Q: What is the target?

A: It is an Achromobacter protein, the cytotoxic translational repressor of a toxin-antitoxin stability system.

Q: The target's sequence is MYVINWAKKAVRQLLKLPVSDQRRILGEVAKLEAFPAMHNIKALSQHQYGFRLRIGAYRVLFDVATAVRIIDVQEVKRRDDNTY

The starting design, an 80-residue minibinder, is MSEEEREFDRFIRYAFRQMQLFQEELREIMQRHSNGEVSEEEVEEAYLNFSTFSRRFLEAIASGDFEPFARFLKRFRRRQ

Structure prediction before any mutation:
Amino acid sequence: MYVINWAKKAVRQLLKLPVSDQRRILGEVAKLEAFPAMHNIKALSQHQYGFRLRIGAYRVLFDVATAVRIIDVQEVKRRDDNTY
Amino acid sequence: MSEEEREFDRFIRYAFRQMQLFQEELREIMQRHSNGEVSEEEVEEAYLNFSTFSRRFLEAIASGDFEPFARFLKRFRRRQ
């Protein structure tokens, strides 16, 4: 359905994490192929990115280009550090 | 870091380097299509190539067996 792109920044952020977290995040992000049929995503308003996917202590920020069926994974962040 | 974790780290870094190439190729082909320089069939082929790469990558992540993915990439590159 959707093809999942990874921005270089998101890749760098992912690669700094423990291997077990990398595997989990990669598996959950792959499910975005079926966007928007997901339970753990939220549309963001007044943010530079359109959506957030929550995975345990992490969140994945992404944009959707519906016309071309591309999802751009923009950042992988921990949610427990004074962040949304 | 265990030996298995080191193998995964080498693999994932290699896999993401390859993924960036597929992403750049798709983006370039879509741009050329918007300029009338390539066909819709070429765009769909680039989508299919990237989709196939993504599925093989995720299968390797899930199974922990990276040999089928490595073989896929070698065969794919030889066809180009």

Where does it sit?

A: Two binder helices lie across a largely hydrophobic site. On the target, this includes helical residues Val11, Leu14, Leu15, Val19, Leu26 and Ala30, and strand residues Val3, Trp6 and Ile70. All structures and binding outcomes here are computed, not measured.

Q: Could E44R boost binding to the target?

A: Yes, it likely does. Glu44, in the binder's second helix, forms a salt bridge with target Arg69, whereas Arg44 has no steady partner. Elsewhere, binder Leu58 gains contact with target Glu33, and binder Ile61 with target Leu26. The salt bridge seems dispensable, though the local contacts don't explain the gain. This variant becomes the template, the design that the next mutation builds on.

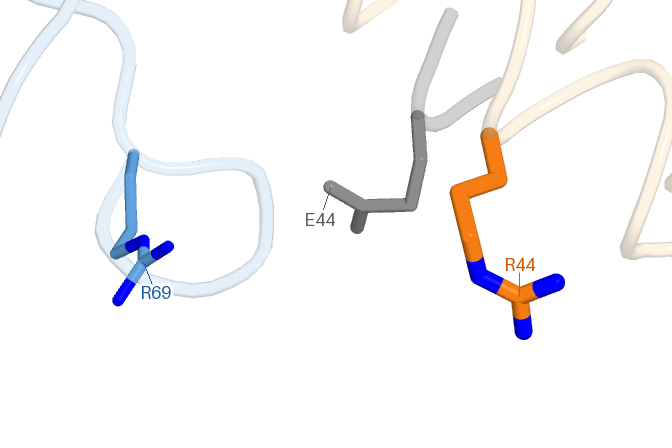
E44R beside target Arg69, with the old side chain gray, the new one orange and target residues blue. Only one of the repeated predictions is pictured each time, with dashes for its possible hydrogen bonds; a bond that most other predictions lack is treated as absent in the text.

Q: Is F50W a gain, a loss or neutral for binding?

A: A large predicted loss. Both rings meet target Val3 and Asn5 from the second helix, but binder Gln20 loses touch with target Lys8. The bulkier indole may fit poorly against the strand and shift the binder. Phe50 stays.

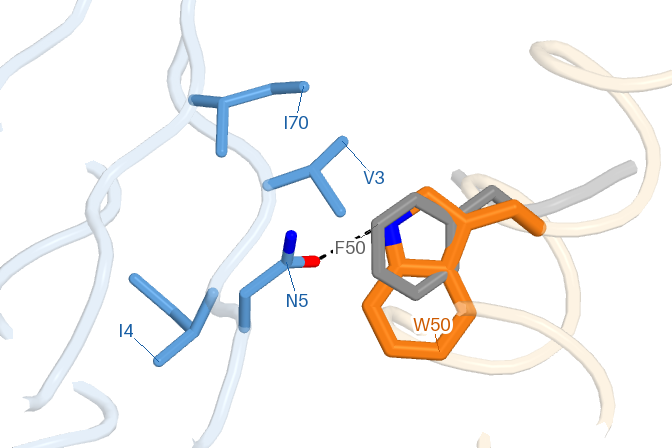
F50W with target Val3, Ile4, Asn5 and Ile70.

Q: Would you expect L58M to help the binder engage the target?

A: No, predicted engagement seems unaffected. Methionine keeps leucine's contacts with target Ala30 and Glu33 and also reaches Ile4. Binder Ser51 picks up target Val3, while binder Phe57 loses target Leu26, so the changes may cancel. The template keeps Leu58.

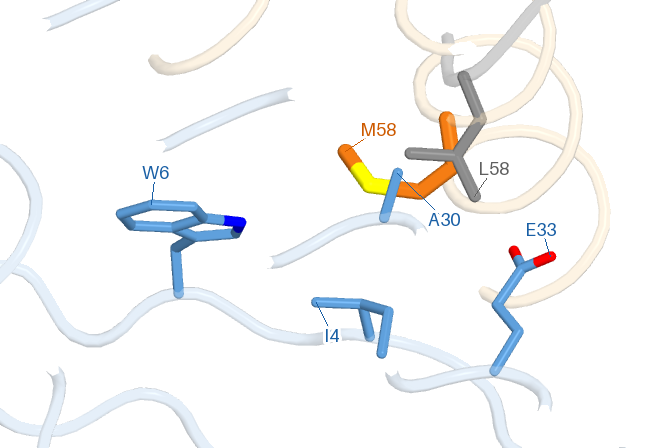
L58M with target Ile4, Trp6, Ala30 and Glu33.

Q: Does F8Y improve recognition of the target?

A: No, modelled recognition is about the same. Phe8, in the first helix, rests against target Val19 and Arg23. Tyrosine keeps both and adds a hydrogen bond to Gln22, which may be worth little more than the bonds to water it replaces. Phe8 remains.

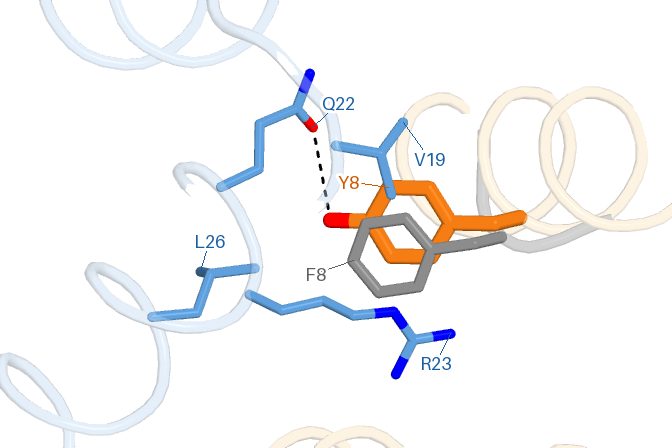
F8Y with target Val19, Gln22, Arg23 and Leu26.

Q: What would you expect from F8H?

A: Expect much weaker binding. Histidine also hydrogen-bonds to target Gln22 and keeps Val19, but it loses Arg23, and contacts shift along the second helix. The smaller, more polar ring probably covers this patch less well than phenylalanine or tyrosine. It is dropped.

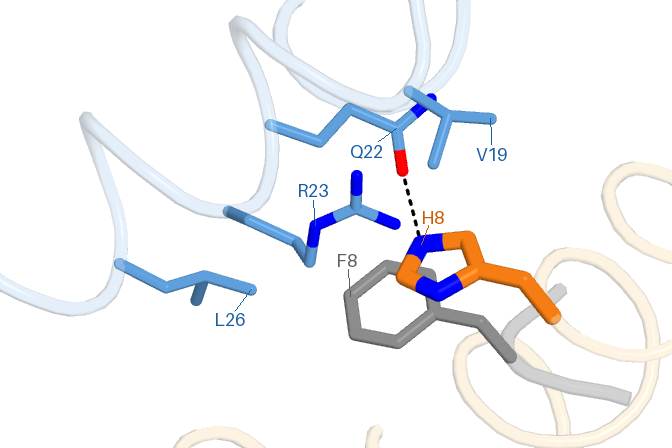
F8H with target Val19, Gln22, Arg23 and Leu26.

Q: Could L58F strengthen binding?

A: Yes, it is predicted to. Phenylalanine keeps target Ala30 and trades the charged Glu33 for the hydrophobic Ile4, while binder Phe8 gains target Gln22 and binder Tyr47 gains target Arg69. Methionine reaches Ile4 without benefit, so the broad, rigid ring may be what suits this space between helix and strand. The template is now E44R/L58F.

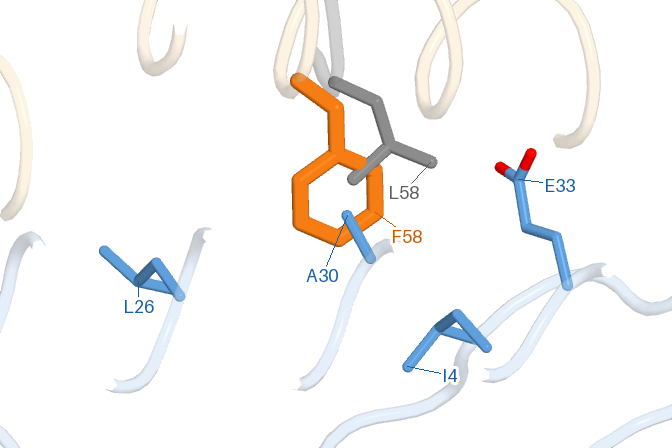
L58F with target Ile4, Leu26, Ala30 and Glu33.

Q: How would you label F53A: gain, loss or neutral?

A: A predicted gain. Neither side chain at this second-helix position steadily touches the target, and binder Phe8 and Met19 actually lose target Gln22 and Trp6, respectively. The contacts don't account for it; removing bulk might let the binder's helices settle differently. The template becomes E44R/F53A/L58F.

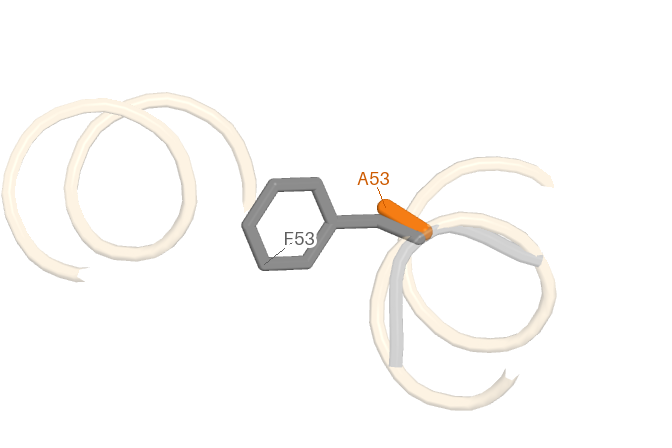
F53A, with no target residue near enough to be drawn.

Q: Should L26A, in the binder's first helix, help engagement?

A: No, it should make little difference. The binder's Leu26 only grazes target Ile70. Alanine gives that up while binder Met30 gains contact with Ile70, perhaps compensating. The template is unchanged.

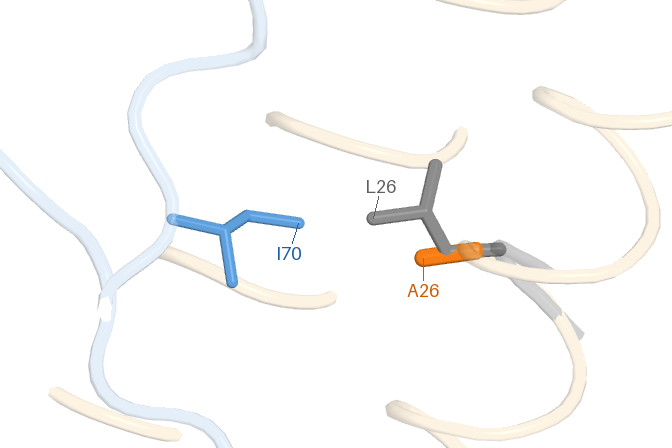
Binder mutation L26A with target Ile70.

Q: Is recognition any better with I61V?

A: No, it is predicted to hold level. Valine, late in the second helix, keeps isoleucine's contact with target Leu26 and adds a backbone hydrogen bond with Arg23. A slightly shorter branched hydrophobe appears to suffice, but Ile61 stays.

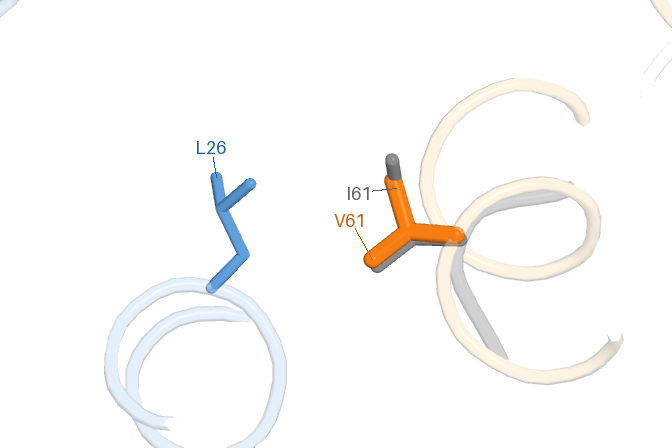
I61V with target Leu26.

Q: What should happen with F58M?

A: Binding likely weakens. Methionine holds target Ala30 but this time misses Ile4. Binder Ile12 also loses target Leu15, and binder Phe57 loses target Leu26. This supports the idea that a ring seats the helix better than a flexible chain, and Phe58 is retained.

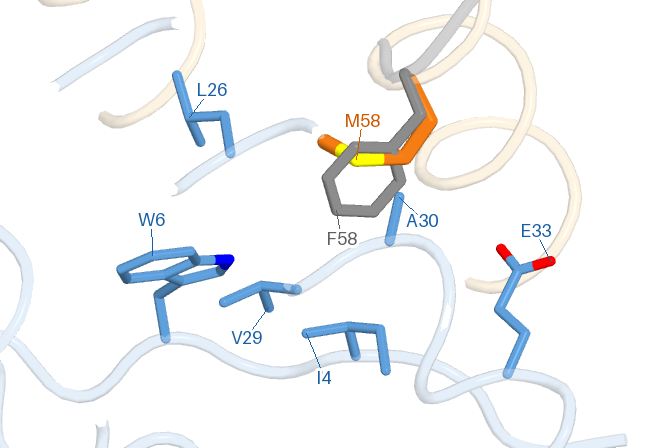
F58M with target Ile4, Trp6, Leu26, Val29, Ala30 and Glu33.

Q: Could F8M boost binding?

A: No, binding likely stays level. Methionine touches target Val19 and Arg23 just as phenylalanine does, while neighboring contacts rearrange. Taken with tyrosine and histidine, this suggests that position 8 needs nonpolar bulk more than aromaticity. The template keeps Phe8.

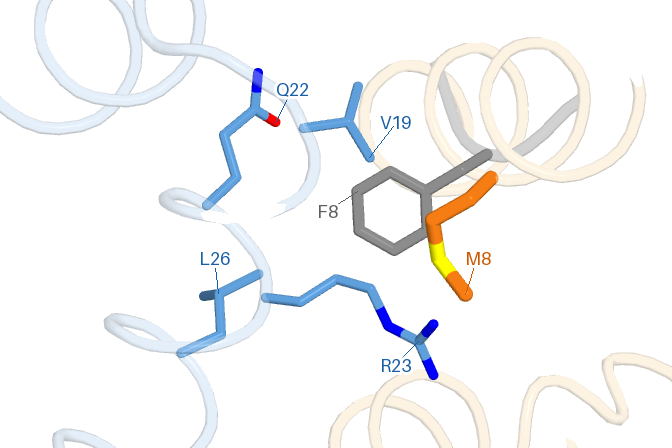
F8M with target Val19, Gln22, Arg23 and Leu26.

Q: Gain, loss or neutral for I12L?

A: Neutral, by prediction. Both isomers reach from the first helix to target Leu15 and Leu26, although binder Phe16 loses its contact with the latter. This leucine patch seems to accept either branching pattern. Ile12 stays.

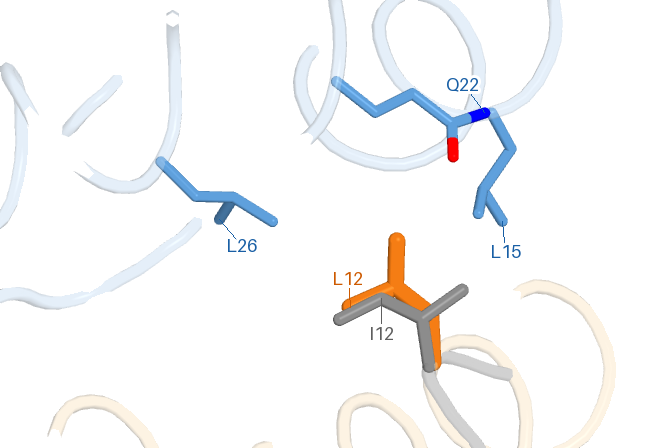
I12L with target Leu15, Gln22 and Leu26.

Q: Would E5D help the binder engage?

A: No, the modelled effect is negligible. Near the start of the first helix, either acid lies against target Val19. Valine offers no charge to pair with, which may be why shortening the side chain matters so little. Glu5 remains.

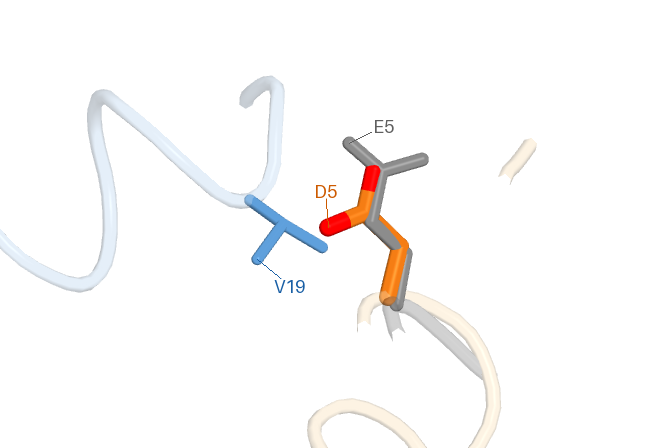
E5D with target Val19.

Q: Does R13H improve recognition?

A: No, predicted recognition hardly moves. Histidine, like arginine, leans from the first helix onto target Leu15. Binder Phe16 gains Leu15 too, and binder Phe8 regains target Gln22, without benefit. Arginine's charge seems unnecessary here, but the template keeps it.

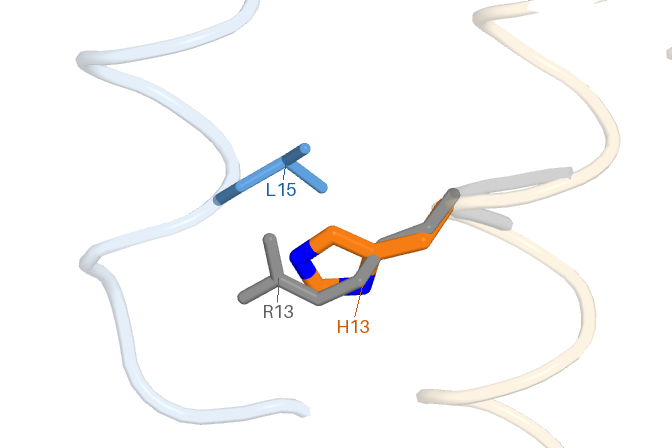
R13H with target Leu15.

Q: What do you expect of S54R?

A: Much weaker binding, probably. Ser54, in the second helix, just brushes target Val3, Ile4 and Glu33. With arginine, the complex can no longer be modelled with confidence, so its contacts are unknown. Despite the acid nearby, there may simply be no room for so long a side chain. Ser54 stays.

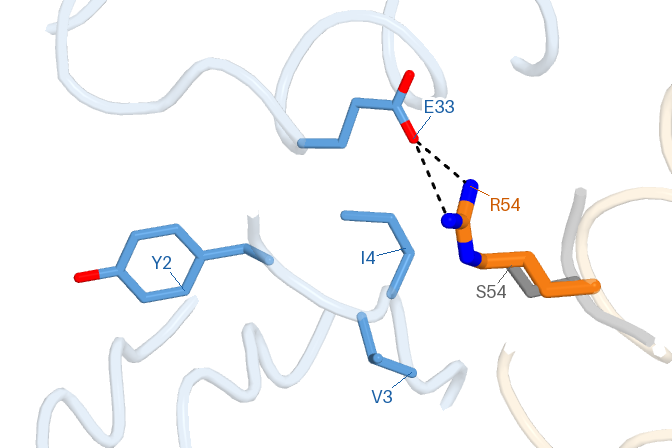
S54R with target Tyr2, Val3, Ile4 and Glu33.

Q: Could I61Q enhance binding?

A: No, it likely reduces it sharply. Glutamine still touches target Leu26, but binder Ile12 loses target Leu15. Since isoleucine and valine both serve here, the likely cost is placing a polar amide against a hydrophobic surface. The mutation is not kept.

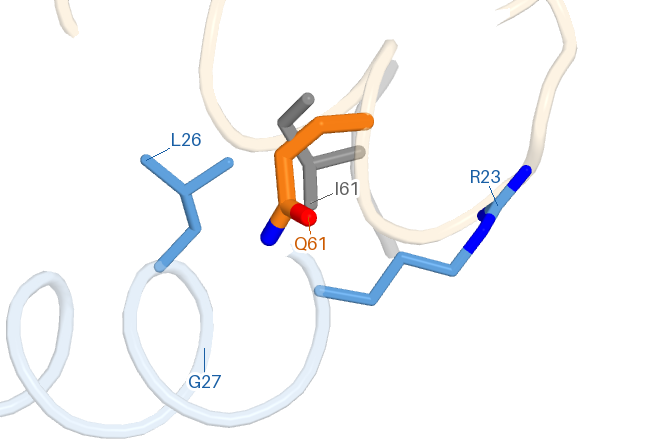
I61Q with target Arg23, Leu26 and Gly27.

Q: Which design comes out best overall?

A: E44R/F53A/L58F, whose confidently modelled interface is predicted to be far better than the starting one. Its sequence is MSEEEREFDRFIRYAFRQMQLFQEELREIMQRHSNGEVSEEEVREAYLNFSTASRRFFEAIASGDFEPFARFLKRFRRRQ

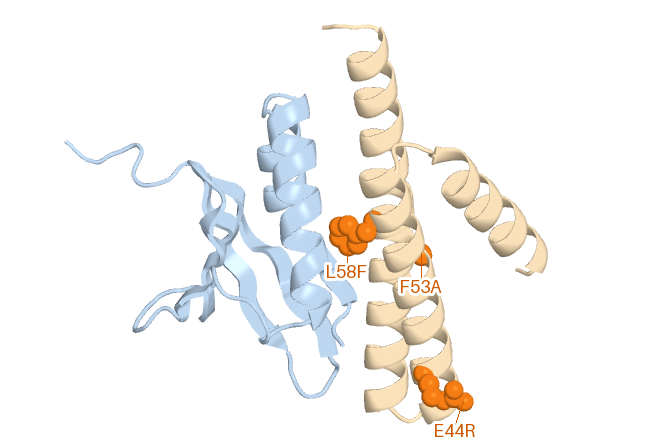
The final complex, with the target pale blue, the binder pale orange and the side chains that differ from the start as orange spheres.

Q: What does this target want from a binder?

A: The predictions favor hydrophobic coverage from both helices. On the first, position 8 needs a large, mostly nonpolar side chain against target Val19 and Arg23, and position 12 takes isoleucine or leucine against target Leu15 and Leu26. Binder Phe16 meets target Trp6, Val11, Leu14 and Leu26, and binder Gln23 hydrogen-bonds to target Asn5 and the Trp6 backbone, though neither position is varied.

On the second helix, they favor phenylalanine at 50 against target Val3 and Asn5, phenylalanine at 58 between target Ile4 and Ala30, and isoleucine or valine at 61 against target Leu26. Binder Tyr47 and Phe57, also unvaried, add aromatic contacts. Arg44 and Ala53 are preferred without steadily touching the target, while positions 5, 13 and 26 tolerate the substitutions tried.

The predictions argue against extra bulk such as Trp50 or Arg54 beside the target's strand, polar His8 or Gln61 on its hydrophobic patches, and giving up the ring at 58. An added hydrogen bond to target Gln22 brings no predicted gain, and the salt bridge to target Arg69 need not be preserved.